# Reshaping a minibinder for UPF0102 protein HPU229334_06570

The target, Campylobacterales UPF0102 protein HPU229334_06570: MKNTTQKGKEAETFACEFLMQNGFGIIQRNYFTPFGEIDIIAKKDKILHFIEVKSGIGFEPVFNITKTKLERIIKSVEMYLKLEGSKDSYCLSALILSKQNAQDSAFDVQWLENLTLFS

The starting 90-residue binder: MSPRYRNFTRLTASFDPDSGSIMLEADDGSSWILISPTDDPDRVRITTKDADGERSVERTIDEAFEKPPSMYRSVFRFALNIFLYLQSKR

Folding the sequences together gives this model.
Amino acid sequence: MKNTTQKGKEAETFACEFLMQNGFGIIQRNYFTPFGEIDIIAKKDKILHFIEVKSGIGFEPVFNITKTKLERIIKSVEMYLKLEGSKDSYCLSALILSKQNAQDSAFDVQWLENLTLFS
Amino acid sequence: MSPRYRNFTRLTASFDPDSGSIMLEADDGSSWILISPTDDPDRVRITTKDADGERSVERTIDEAFEKPPSMYRSVFRFALNIFLYLQSKR
């Protein structure tokens, strides 16, 4: 079995560990729907986070989700909520990770909690 | 081993339905970016506040993506896409 996205796996692993260190419970990774994938689903303080992760080594990652991609993410979120019967408050969050070098032991982290898309 | 990070920047995006604006705000309130609609749907107003003061510019949507504020560039583009999505739903 072969990983098709080594960068995504490393970044997702760091992201999950970072989230758990910050009090989140990880519910699911790589949630696939007919509309696309949600990288991480996690929960803290009764708020459900649908998290997109981007990473870069030797560069600052471009976190440029097109309108079309955003619409597909939103449809995936709506499907999750419907199928799980969730009534939780929720948001779409972004976690942006960068290093200068692959051998660096630490990422620079930018976190955006987006409280605007879902009510 | 616990995950290690050198720098951590946390921002909250919030939407004002009365103005149609999105505010990106640092947790400590020290800096923020406001993305606001204008009378022209192809143009947005970008207002930035930091320690040096507050500035406002009007940009086309394309210009806003190409020349984001120097502060919070990656999350600004994400917020701009969210802004455009929300405008399309109004």
């Amino acid at each position: 079995m072969k990983n098709t996205t080594q960068k995504g796996k490393e970044a997702e692993t760091f992201a999950c560990e970072f989230l758990m260190q910050n009090g989140f419970g990880i519910i699911q990774r790589n949630y696939f729907t007919p509309f696309g994938e949600i990288d991480i689903i996690a929960k803290k303080d009764k708020i459900l986070h649908f998290i997109e992760v981007k990473s870069g080594i030797g560069f600052e990652p471009v976190f440029n989700i097109t309108k079309t991609k955003l619409e597909r993410i939103i449809k995936s979120v709506e499907m999750y909520l419907k199928l799980e019967g969730s009534k939780d408050s929720y948001c779409l969050s972004a976690l942006i990770l960068s290093k200068q070098n692959a051998q660096d032991s630490a990422f620079d982290v930018q976190w955006l909690e987006n409280l605007t898309l879902f009510s | 081993m616990s995950p290690r990070y050198r720098n951590f920047t946390r921002l909250t995006a919030s939407f004002d339905p009365d103005s149609g604006s999105i505010m990106l705000e640092a947790d400590d309130g020290s800096s923020w970016i406001l993305i606001s609609p204008t009378d022209d749907p192809d143009r947005v107003r970008i207002t930035t506040k930091d320690a040096d003061g507050e500035r406002s510019v009007e940009r086309t949507i394309d210009e806003a993506f190409e020349k984001p504020p120097s502060m919070y560039r990656s999350v600004f583009r994400f917020a701009l896409n969210i802004f455009l999505y929300l405008q399309s739903k109004r």

The binder's first strand pairs with the target's backbone around V109 to E113, while its second helix lies against target F63, I65, L70 and their neighbours. All structures and binding outcomes here are computed, not measured. Changes are always in the binder, and the contact partners named are the target's.

## A to E at position 13, N to K at position 81

Problem: Binder A13 makes backbone hydrogen bonds with target E113 and L115; N81 bonds to I65's backbone and touches T66. Tell me if these changes compromise binding.

Solution: Yes, predicted binding is compromised. K81 keeps the I65 bond, but E13 loses the L115 bond, possibly loosening the strand pairing.

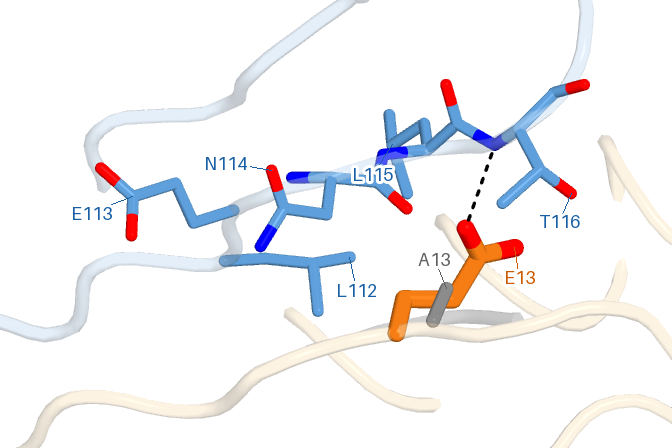
A to E at position 13 near target E113 and L115, with old side chain gray, new orange and target blue. The close-ups each come from a single predicted structure, whose polar contacts are dashed; the text counts only contacts that most of the models share.

## A to P at position 13, F to L at position 78

Problem: Binder A13 pairs with the target strand; F78 nestles among F63, I65, L92, A94 and L112. Do these changes reduce affinity?

Solution: Yes, computed affinity decreases. Proline, lacking an amide hydrogen, loses the backbone bonds, and the smaller L78 misses L92 and A94. Either could be responsible.

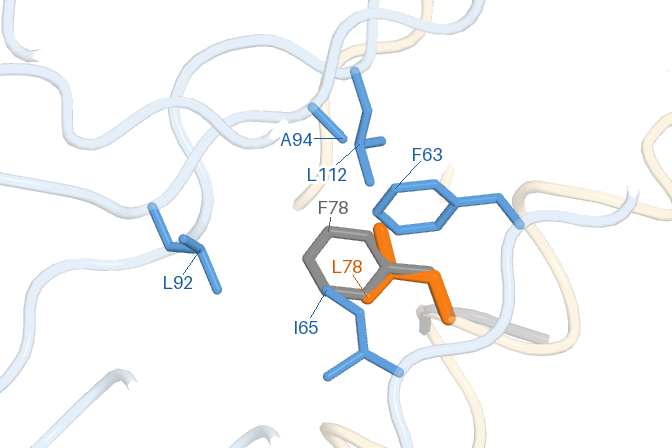
F to L at position 78, with target F63, L92 and A94.

## L to M at position 11, S to D at position 74

Problem: Binder L11 bonds to the target strand and touches L112; S74 bonds to P61's backbone. Is binding lost?

Solution: No, it's predicted to be about preserved. M11 lets go of L112 but keeps its backbone bonds, and D74 trades P61 for F63 and I96, perhaps an even exchange. The starting design remains the running best.

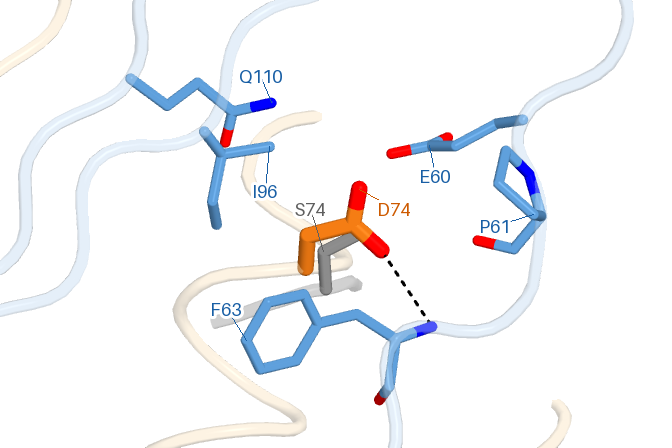
S to D at position 74, with target P61, F63 and I96.

## N to K at position 7, N to A at position 81

Problem: Binder N7 hydrogen-bonds to target D108 and V109; N81 bonds to I65's backbone. Tell me if these changes compromise binding.

Solution: They don't; they strengthen predicted binding, and this candidate becomes the running best. K7 keeps the V109 bond and lies against D108, while A81 rests on I65. Lysine may complement the acidic aspartate and alanine may fit more snugly, but their contributions can't be separated.

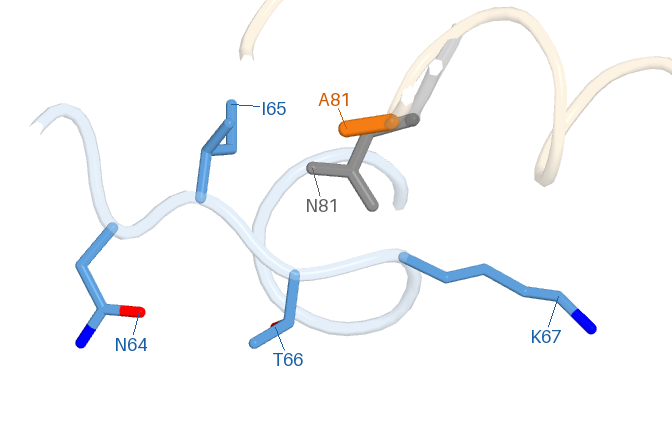
N to A at position 81, with target I65 and T66.

## V to W at position 75, F to W at position 78

Problem: Binder V75 touches target Q110 and L112, beside F78's hydrophobic pocket. Do these changes reduce affinity?

Solution: Yes, modelled affinity drops. W75 spreads onto F63, A94 and I96, but W78 loses F63 and binder S74 loses its P61 bond. Two tryptophans probably crowd the pocket.

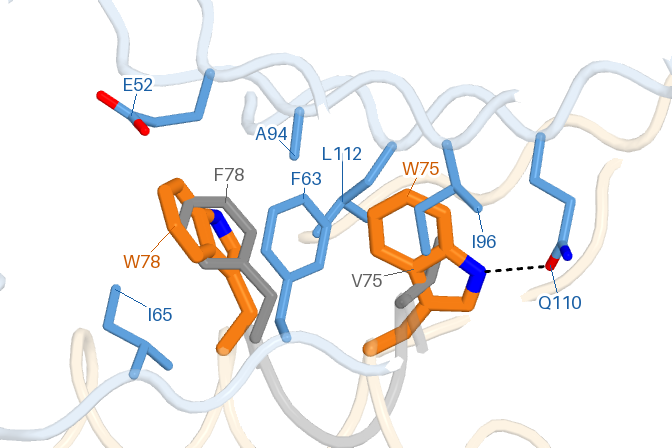
Tryptophans replacing V75 and F78, with target F63, A94 and L112.

## S to K at position 14, Y to M at position 85

Problem: Binder S14 only grazes target T116; Y85 lies along L70, E71, I74 and L117. Is binding lost?

Solution: Yes, predicted binding declines. K14 stays peripheral, while M85 gains F118 but gives up E71 and L117. A broad ring may cover this patch better than a flexible chain.

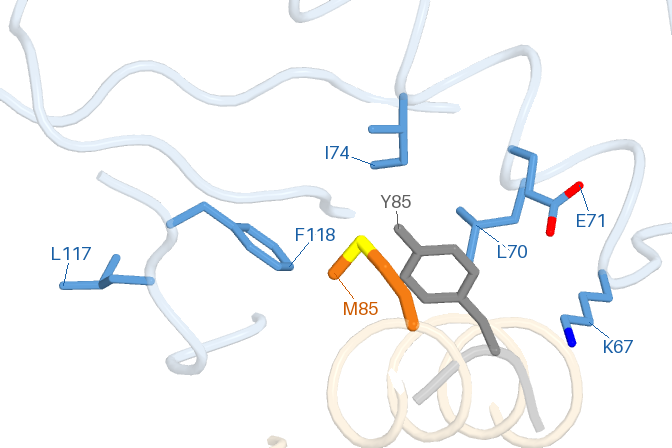
Y to M at position 85, with target L70, E71 and I74.

## Y to I at position 5, F to H at position 8

Problem: Binder Y5 and F8 both touch target F18 and V109, and F8 also reaches W111. Tell me if these changes compromise binding.

Solution: No, predicted binding is essentially intact, though the candidate isn't kept. H8 loses W111, but both newcomers still cover F18 and V109, which apparently suffices.

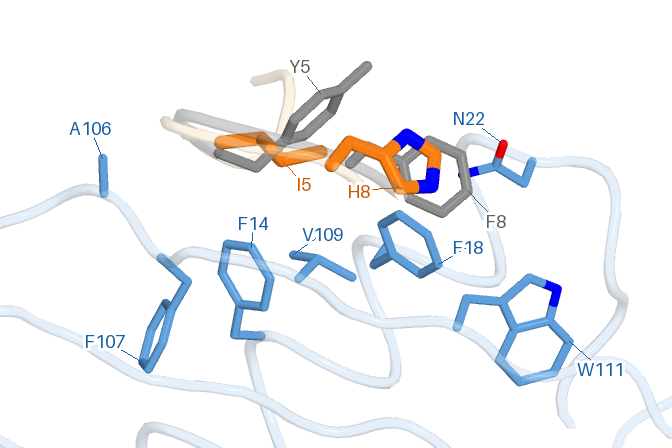
Y to I at position 5 and F to H at position 8, with target F18, V109 and W111.

## R to I at position 6, R to L at position 77

Problem: Binder R6 bonds backbone to backbone with target F107; R77 just brushes F63 and I65. Do these changes reduce affinity?

Solution: No, computed affinity seems steady, and the running best stands. I6 keeps the F107 bond and L77 finds V62, suggesting neither arginine is essential here.

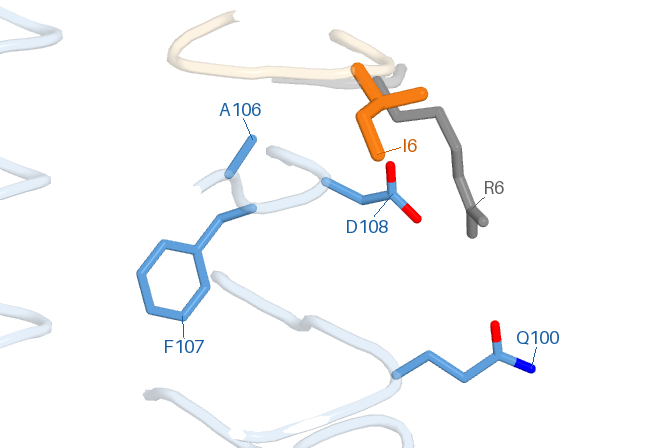
R to I at position 6, with target F107 and D108.

## R to F at position 6, S to W at position 88

Problem: Binder R6 pairs with target F107; S88 touches K67. Is binding lost?

Solution: Yes, it declines in the prediction. F6 touches A106 but loses the F107 bond that isoleucine kept, and W88 still meets only K67. The missing bond may matter, as may tryptophan's bulk.

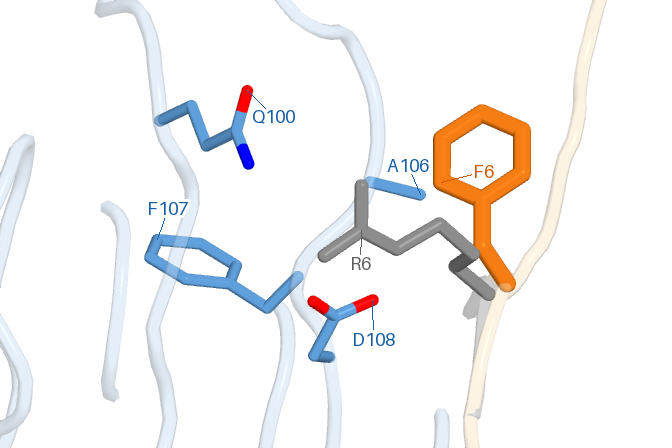
R to F at position 6, with target A106 and F107.

## L to R at position 11, V to D at position 75

Problem: Binder L11 pairs with target W111 and E113; V75 touches Q110 and L112. Tell me if these changes compromise binding.

Solution: Yes, predicted binding is severely compromised. R11 keeps the backbone bonds and D75 still meets L112. The likely cost is stripping water from charged groups beside a hydrophobic surface.

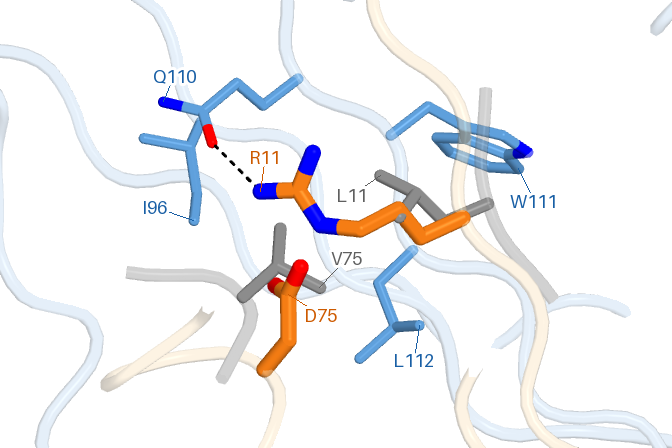
L to R at position 11 and V to D at position 75, with target Q110 and L112.

## F to K at position 8, A to P at position 81

Problem: Binder F8 touches target F18, V109 and W111; A81 rests on I65. Do these changes reduce affinity?

Solution: Yes, expected affinity falls. K8 loses W111, but histidine did so without evident harm. Likelier causes are lysine's charge on a nonpolar patch, or P81 straining the helix even as it keeps touching I65.

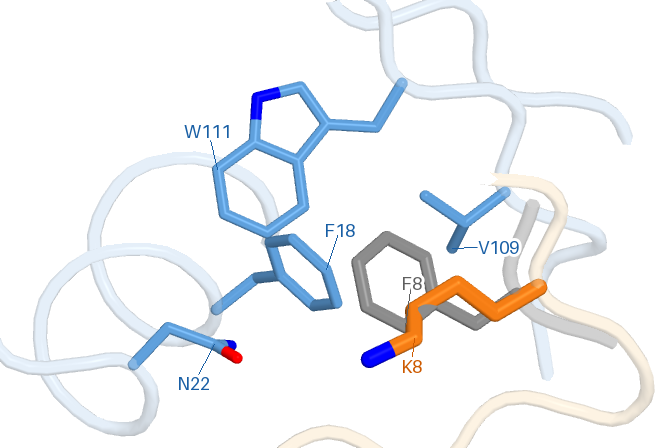
F to K at position 8, with target F18, V109 and W111.

## S to N at position 74, S to Y at position 88

Problem: In the running best, binder S74 bonds to target E60 and P61 and touches I96; S88 touches K67. Is binding lost?

Solution: Yes, modelled binding weakens. N74 retains only P61, and Y88 hardly reaches K67. Since aspartate was tolerated at 74, and both candidates with a ring at 88 fare worse, that ring is a suspect.

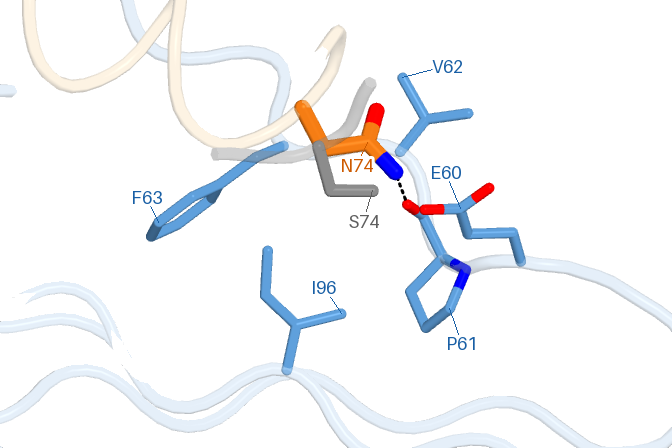
S to N at position 74, with target E60, P61 and I96.

## R to P at position 4, L to Y at position 80

Problem: Binder R4 touches target A106 and bonds to F107's backbone; L80 has no lasting target contact. Tell me if these changes compromise binding.

Solution: They don't; predicted binding strengthens greatly, making this candidate the running best. P4 only skims the target and Y80 makes no lasting contact, so their own contacts don't explain it. Elsewhere, binder F65 now meets target N64 and T66, and L11 regains L112, perhaps because the binder settles differently.

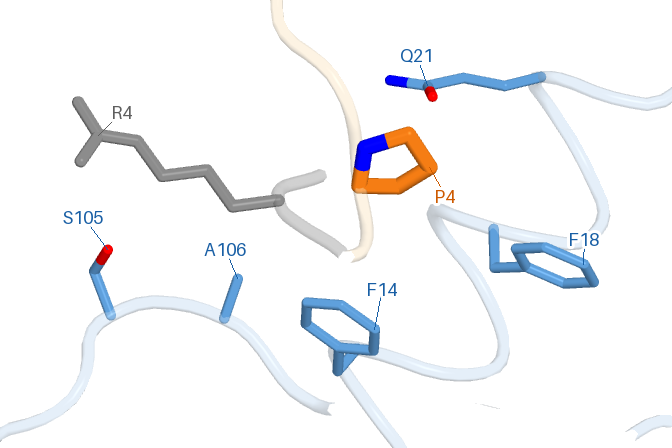
R to P at position 4, with target F14 and A106.

## A to T at position 13, S to T at position 74

Problem: Binder A13 pairs with target E113 and L115; S74 bonds to E60, P61 and F63. Do these changes reduce affinity?

Solution: No, predicted affinity holds about steady, and the running best stays. T13 keeps the pairing and bonds to N114; T74 keeps F63 and exchanges its other bonds for Q110. Small polar side chains seem to fit both places.

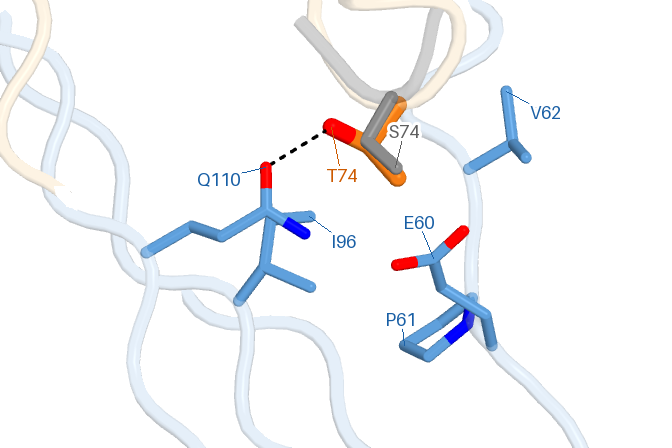
S to T at position 74, with target E60, P61 and Q110.

## R to E at position 77, A to L at position 81

Problem: Binder R77 now bonds to target N64; A81 touches I65 and L70. Is binding lost?

Solution: Yes, computed binding declines sharply. E77 shifts to F63, L81 swaps L70 for T66, and binder L11 loses Q110 and L112. Leucine may wedge the helix away, and glutamate may be unwelcome near acidic target E60.

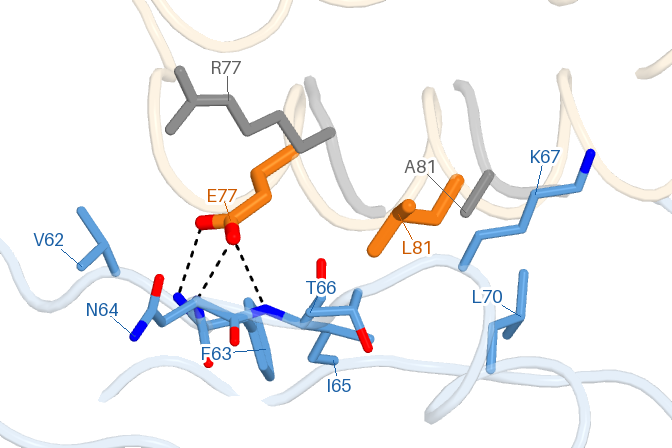
R to E at position 77 and A to L at position 81, with target F63, N64 and I65.

## P to Y at position 4, K to L at position 7

Problem: Binder P4 skims target F14 and A106; K7 contacts D108 and V109. Tell me if these changes compromise binding.

Solution: Yes, predicted binding suffers. Y4 stays marginal and L7 keeps lysine's contacts, so these explain little. Losing proline's stiffness or the positive charge beside D108 may be the cost.

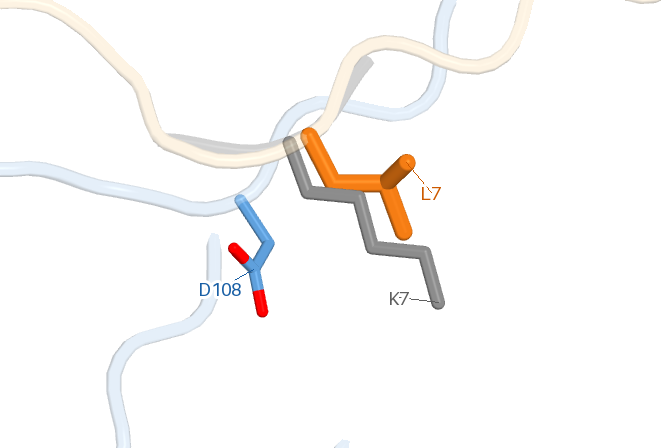
K to L at position 7, with target D108.

## What this target wants

The best design overall carries R to P at position 4, N to K at 7, L to Y at 80 and N to A at 81. It is predicted to bind far better than the start, with a confidently modelled interface.

Its sequence: MSPPYRKFTRLTASFDPDSGSIMLEADDGSSWILISPTDDPDRVRITTKDADGERSVERTIDEAFEKPPSMYRSVFRFAYAIFLYLQSKR

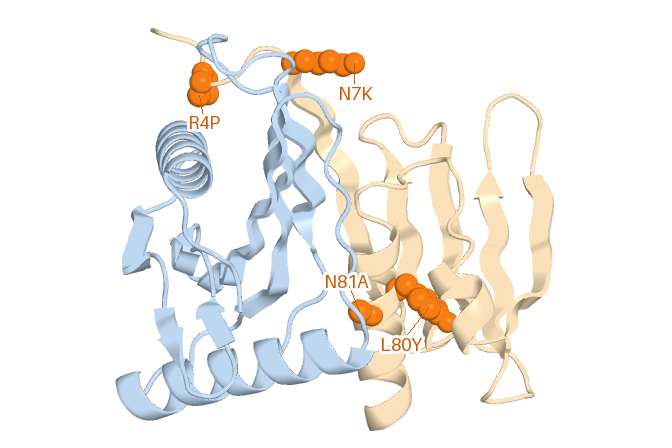
The final complex, target pale blue and binder pale orange, with changed side chains as orange spheres.

Changes came in pairs, so single-position preferences are inferences. The predictions favor unbroken backbone pairing from binder positions 6 to 13 along target F107 to L115. That stretch suits lysine at 7 beside target D108, a ring at 8, a hydrophobic side chain at 11, and alanine or threonine at 13.

In and around the binder's second helix, they favor a small polar residue at 74, valine at 75, phenylalanine filling the pocket at 78, alanine at 81 and tyrosine along the target helix at 85. Proline at 4 and tyrosine at 80 are worth keeping together, though their role is unexplained.

The predictions argue against charges facing target L112, proline in the paired strand or second helix, glutamate at 77, and extra bulk at binder positions 75, 78, 81 and 88.